# Tuning a nanobody against a DUF503 protein

The target is a DUF503 domain-containing protein from Bacillota, and the sequence here may be just one domain of it.

Target sequence: MYIAAIRALLKLTDRGTLKDKRRVVKGFLAEMERECRVSATETGWQDSTAFFEAGLCKATSDHRVAERVIDHVSRRIYEDPRFCYVELRTEIIPMG

Starting nanobody: QVQLVESGGGLVQAGGSLRLSCAASGRSISTSPVGWFRQAPGKEREFVAVVVSRGGYADYAHSVKGRFTISRDNAKNTVYLQMNSLKPEDTAVYYCAVKIFYRVLESEYYWGQGTQVTVSS

Computed backbone of the complex, before any changes:
């Protein structure tokens, strides 16, 4: 089994209130879970109006599946017009 | 291990300025997001500012926007908080923190000891 792991540090394109940012983050996490079938959560900088960190992961049957998950998630994030700074770190973790 | 030491706090009159420093040792923080936080007596610690790694992008709490500036000097492994137009409500112990990643989804926050800022009216 392999775990696809992704850490994203994202800056919102549209400057708003902290409430506006939290709404965007909630929507993003839900979209990633629904559309990419990953577990996704906010992992840092929750009180920033412009930045947040997300952790995303998925258990996979083999390494190539984990690679495709990472590619799909990464492309979805980089193409998202809601974010103007995207920094991704990725890892494929062999388990068991 | 990383150790963070804040300095530059003190007593200042309202309208004044201070520059806080957060010097890191044991590990480079040049690629890590670094934040400033503050805690007044009897209150919860609150976010003040963050600077991300390369590129110099920063964000601020609403209460300090336009008055405070966070910056980074990677050659000195140090982060600064320039505080202008200080108000009595800015009185607090100020802490810097860095988030260090050991793996993509494994991290720890490291905190400094804090520096006292007191703004008199």
């Amino acid at each position: 089994m392999y775990i696809a792991a992704i850490r994203a540090l994202l800056k919102l394109t549209d400057r708003g209130t902290l409430k506006d940012k939290r709404r965007v983050v909630k929507g993003f996490l839900a979209e990633m879970e629904r559309e990419c079938r990953v577990s996704a959560t906010e992992t840092g900088w929750q009180d920033s109006t412009a930045f947040f960190e997300a952790g995303l992961c998925k258990a996979t049957s083999d390494h190539r599946v984990a690679e495709r998950v990472i590619d799909h998630v990464s492309r979805r994030i980089y193409e998202d017009p809601r974010f103007c700074y995207v920094e991704l770190r990725t890892e494929i973790i062999p388990m068991g | 291990q990383v150790q963070l030491v804040e300095s530059g706090g003190g007593l200042v009159q309202a309208g004044g300025s201070l520059r806080l420093s957060c010097a890191a040792s044991g590990r480079s923080i040049s690629t890590s997001p670094v934040g400033w936080f503050r805690q007044a007596p009897g209150k919860e610690r609150e976010f003040v500012a963050v600077v991300v790694s390369r590129g110099g992008y920063a964000d601020y709490a609403h209460s300090v926007k336009g008055r405070f500036t966070i910056s980074r000097d990677n050659a000195k492994n140090t982060v600064y908080l320039q505080m202008n137009s200080l108000k009595p409500e800015d009185t607090a112990v100020y802490y810097c923190a860095v988030k260090i990643f050991y793996r993509v989804l494994e991290s720890e926050y490291y905190w400094g000891q804090g520096t006292q800022v007191t703004v008199s009216s």

The site is mostly beta strand, with neighboring loops. It offers the target's aromatic W45, F51 and Y85, small A5 and G55, and charged R7, E53, E87 and E91. The nanobody meets it mainly through CDR2 and CDR3, with help from CDR1 and the framework. Numbering runs sequentially along each chain, without an antibody scheme.

All structures and effects here come from computation, and none from experiment. Mutations are always in the nanobody, and each variant is built on and compared with the best design so far.

1. If V52I and L105F are made, is the result a stronger or weaker binder? Much weaker, by prediction. In CDR2, I52 keeps the target's F51 and adds L9 and Y85. In CDR3, F105 stays against the target's A5 and G55 but trades R7 for I6 and C57. The larger side chains may fit poorly despite their reach, though neither can be blamed alone.

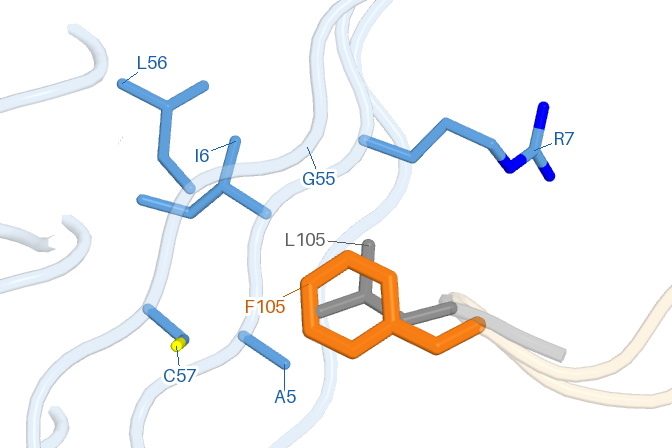
L105F beside the target's A5, R7, G55 and C57, with the old side chain gray, the new one orange and target residues blue. Here and below, any dashes link polar atoms that lie close in one sampled model; some don't hold up in repeat predictions, and the text doesn't count them.

2. Suppose G55A and Y57L are present in CDR2. Does the nanobody become a poorer binder? No, it is predicted to be a better one, and both mutations carry forward. Its position 55 has no lasting contact either way. L57 keeps the target's F51 and swaps K11 and Y85 for V86, while the nanobody's R103 gains the target's I93. Alanine may steady the loop, or leucine may fit more easily, but the effects are not separated.

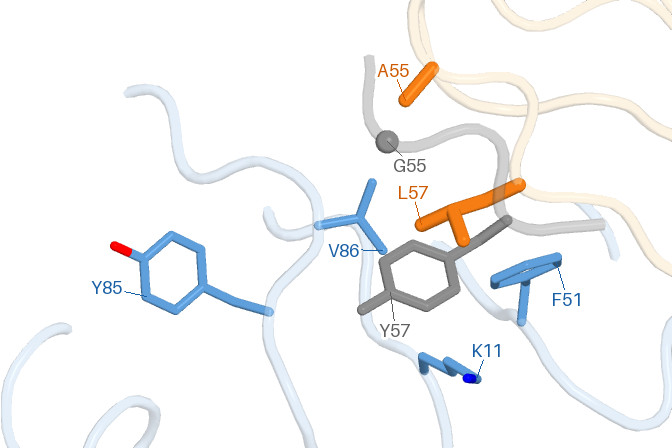
Y57L and G55A with the target's K11, F51, Y85 and V86.

3. Is binding worse after V34M and L105I? Yes, the prediction is far worse. In CDR1, V34 only grazes the target's W45, and M34 holds no contact. I105 keeps the target's A5 but leaves R7 and G55 for I93. Isoleucine branches closer to the backbone than leucine, which may spoil the fit, although V34M could contribute too.

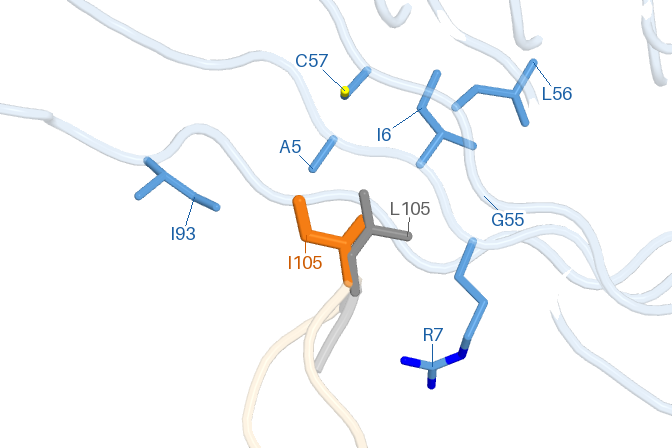
L105I near the target's A5, R7, G55 and I93.

4. Could P33L and V52Y boost binding? No, they are expected to reduce it sharply. In CDR1, L33 adds the target's L9 and F51 to W45, and Y52 adds K11 and Y85 to L9 and F51. Meanwhile, the nanobody's V50 loses the target's W45, and its L57 loses F51. The extra bulk seems to displace neighbors that already fit.

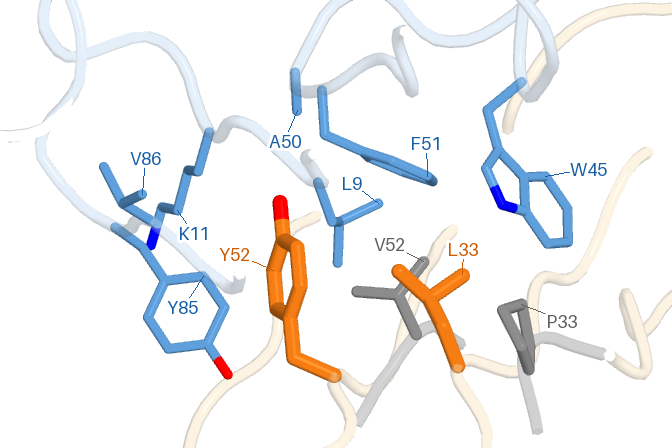
V52Y and P33L among the target's L9, K11, W45, F51 and Y85.

5. Does L105V hurt or help? It hurts predicted binding badly. The shorter valine gives up the target's A5, R7 and G55 and touches only I93. This lone mutation suggests that leucine's length and shape matter, letting it settle over small target residues on the sheet.

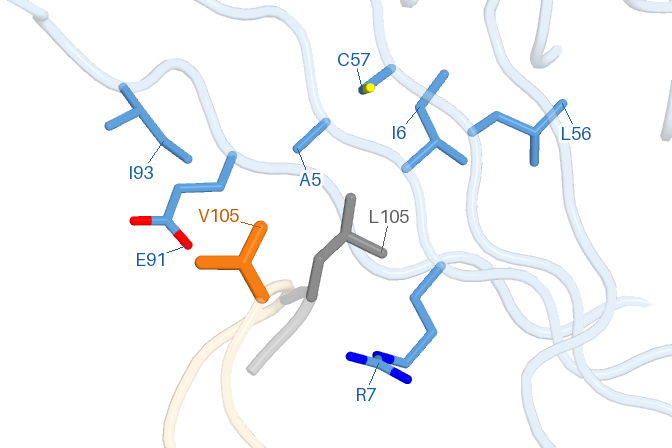
L105V with the target's A5, R7 and I93.

6. If V52A is made, is the binder stronger or weaker? Much weaker in the model. Alanine keeps the target's F51 but exchanges L9 for Y85, and the nanobody's S53 gains a hydrogen bond to the target's E87. Lost hydrophobic contact with L9 may matter in this version of the loop, though the contacts hardly explain so large a drop.

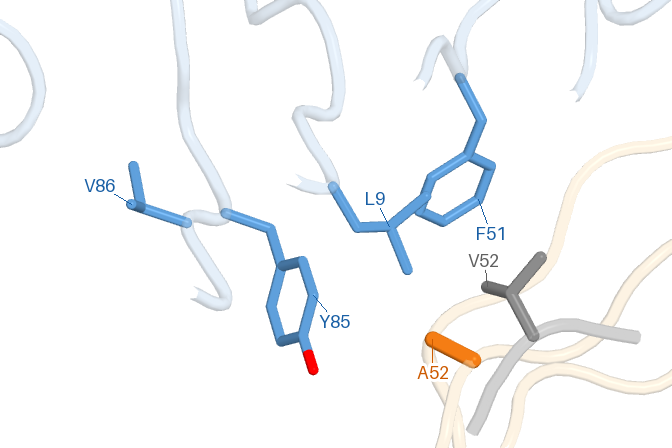
V52A beside the target's L9, F51 and Y85.

7. Suppose F101Y is present in CDR3. Is this a poorer binder? No, it is computed to be a better one, and the mutation stays. The ring still lies against the target's R7 and E53, and the new hydroxyl can now hydrogen bond to E53. Tyrosine appears to suit this charged patch by adding a polar link while preserving the packing.

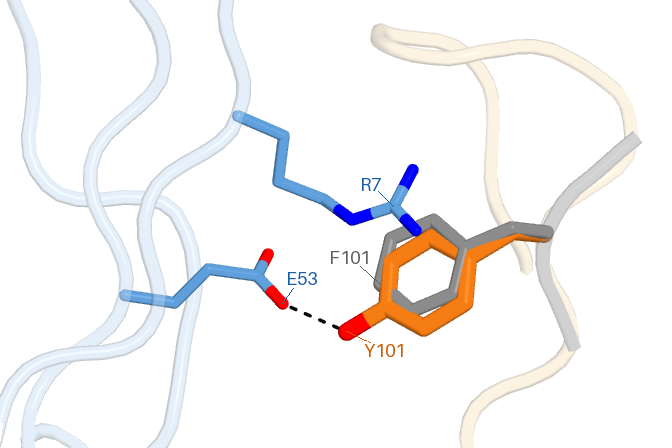
F101Y against the target's R7 and E53.

8. Is the nanobody worse after V52A and S53G together? No, it is predicted to bind better, and both are kept. A52 retains the target's F51 and loses L9, while G53 brushes L9 and E87 where serine brushed V86. The backbone of the nanobody's R54 now hydrogen bonds to the target's E87, and its A55 meets Y85. Since V52A alone was costly before Y101 arrived, glycine may let CDR2 settle into a shape that suits alanine.

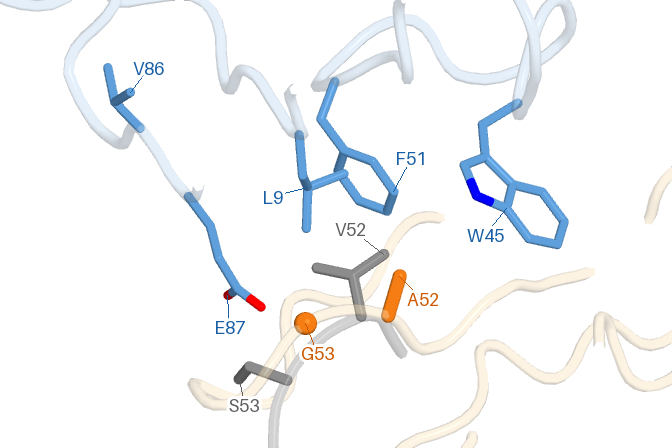
V52A and S53G near the target's L9, F51, V86 and E87.

9. Could R103I strengthen binding? No, it likely weakens it, according to the model. In CDR3, arginine forms a salt bridge with the target's E91 and rests against I93. Isoleucine only skims these residues and R7, so the lost charge pairing and reach probably explain the decline.

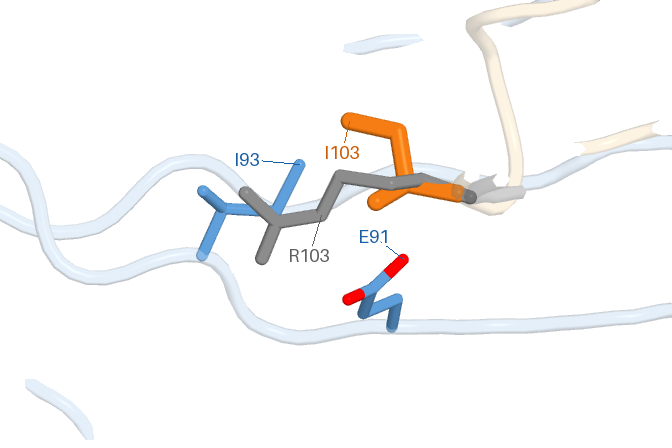
R103I beside the target's E91 and I93.

10. Does K99Y hurt or help? It greatly hurts predicted binding. This CDR3 lysine pairs with the target's E53 and hydrogen bonds to the backbone of T43. With tyrosine, the model finds no reliable way to place the nanobody. A bulky neutral ring is presumably a poor substitute for a flexible positive side chain here.

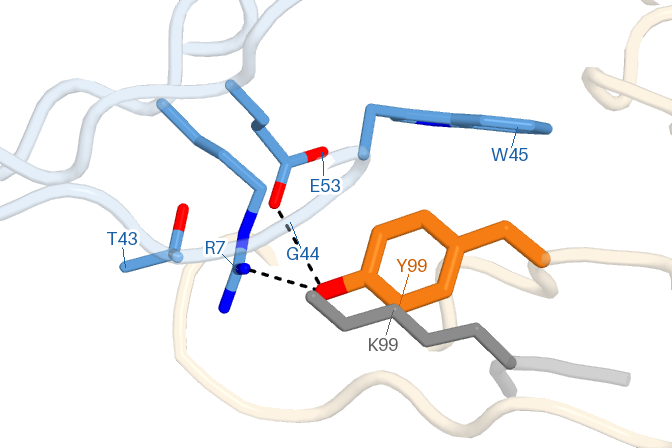
K99Y near the target's T43, W45 and E53.

11. If G53T and Y101L are made, is binding stronger or weaker? The prediction is much weaker. T53 hydrogen bonds to the target's Y85 and E87, but the nanobody's R54 loses its backbone bond to E87 and its A55 leaves Y85. L101 keeps the target's R7 and gains R89, but abandons E53. Each mutation appears to undo an earlier gain, and either could be responsible.

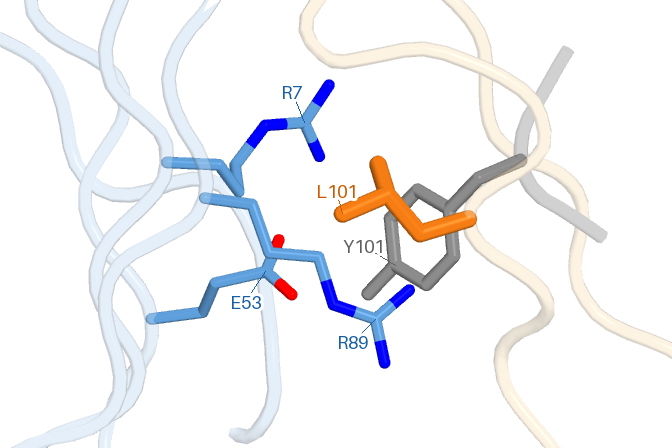
Y101L with the target's R7, E53 and R89.

12. Suppose R54P and K99R are present. Does the binder become poorer? Yes, in the model it does. R99 preserves lysine's links to the target's T43 and E53. P54 still touches the target's E87 and removes a positive charge near R89, but proline has no backbone NH to donate, and the hydrogen bond to E87 disappears. That is a plausible cause, though K99R is not cleared.

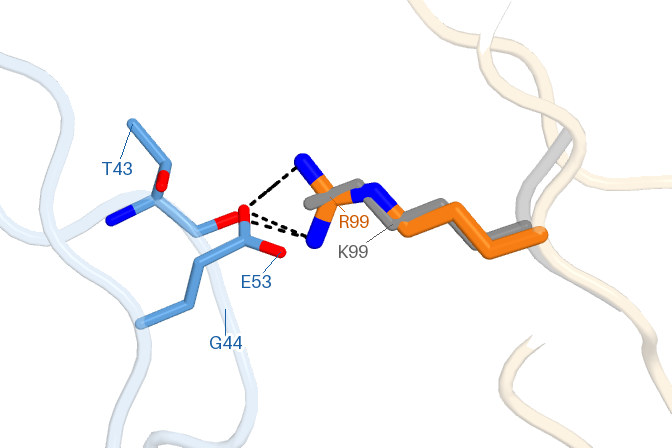
K99R with the target's T43, G44 and E53.

13. Is binding worse after A55I and L105G? Yes, it is predicted to be far worse. The nanobody's I55 loses the target's Y85, and G105 has no side chain to cover the target's A5, R7 and G55. The whole nanobody shifts, and its R54 loses the backbone bond to the target's E87. This fits a need for leucine at 105, although both loops are disturbed.

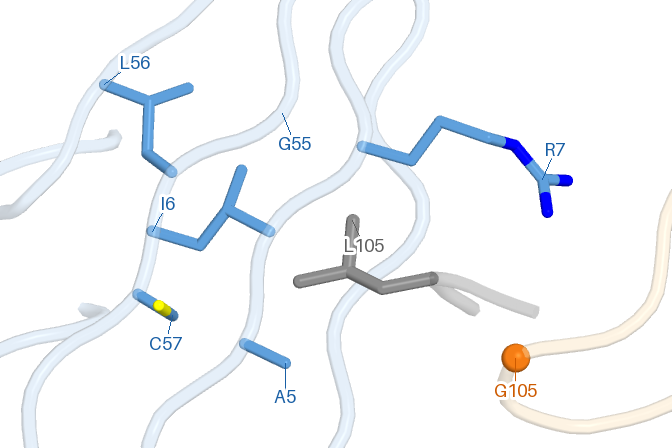
L105G beside the target's A5, R7 and G55.

14. Could G35W boost binding? No, a large loss is predicted. This CDR1 glycine makes no persistent target contact, yet tryptophan leaves the model without a dependable binding position. The glycine may provide room for the target's nearby W45, or for the nanobody's own fold.

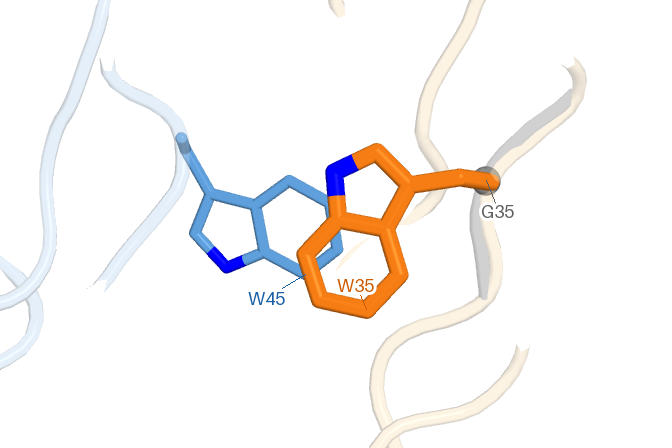
G35W near the target's W45, with the variant laid onto the earlier design's pose.

15. Do K99A and V104M hurt or help? They hurt severely in the prediction, which yields no trustworthy complex. Alanine cannot make lysine's links to the target's T43 and E53. V104 normally nestles among the target's A5 to R7 and R89 to E91, with backbone hydrogen bonds to R7 and E91. Methionine may be too long there, but the lost lysine could be enough.

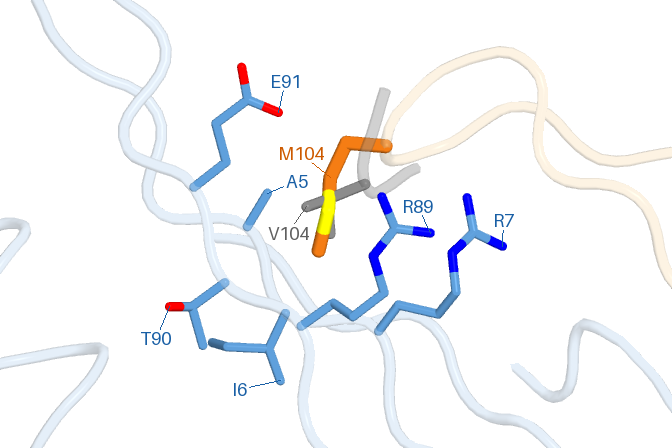
V104M among the target's A5, I6, R7, R89, T90 and E91.

16. If G35L and Y101V are made, is the binder stronger or weaker? Much weaker by prediction, with no convincing arrangement on the target. Leucine adds bulk at the nanobody's position 35, as tryptophan did, and valine removes the ring and hydroxyl that engage the target's R7 and E53. Either could account for the loss.

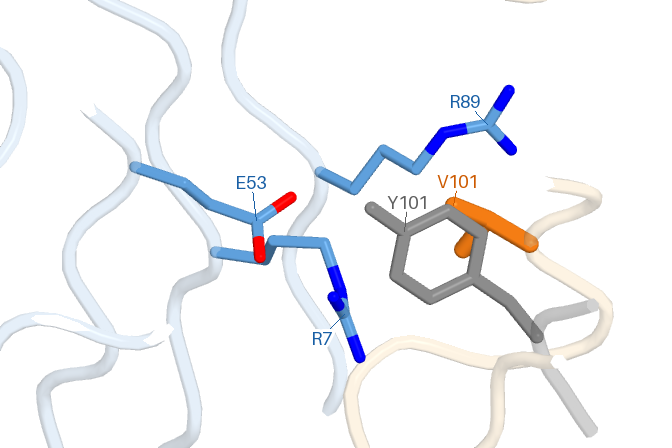
Y101V near the target's R7, E53 and R89.

The best design overall is variant 8, carrying V52A, S53G, G55A, Y57L and F101Y. It is predicted to bind far better than the start, with a confidently modelled interface.

Final nanobody: QVQLVESGGGLVQAGGSLRLSCAASGRSISTSPVGWFRQAPGKEREFVAVVAGRAGLADYAHSVKGRFTISRDNAKNTVYLQMNSLKPEDTAVYYCAVKIYYRVLESEYYWGQGTQVTVSS

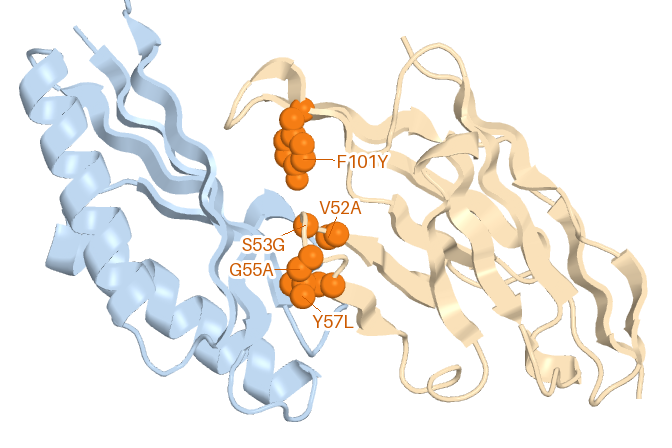
The final complex, with the target pale blue, the nanobody pale orange and side chains that differ from the start as orange spheres.

So what does this target want? In CDR3, the predictions favor the nanobody's K99 for the target's T43 and E53, its Y101 for R7 and E53, and its positive R103 for E91. They also favor leucine at 105 over the target's A5, R7 and G55. The nanobody's compact V104 makes backbone bonds next door, though it is never varied alone.

In CDR2, they favor the small A52 and G53 as a pair, a backbone at 54 that can bond to the target's E87, and A55 and L57 against the target's Y85 and F51. The nanobody's P33 and V50 cover the target's W45, and its unvaried D59 bonds to the target's R15 and the S48 to A50 loop.

The predictions argue against bulk at the nanobody's 35 and probably 52, against removing the charge at 99 or 103, and against replacing L105. Here, touching more target residues seems to count for less than a side chain that fits and leaves its neighbors in place.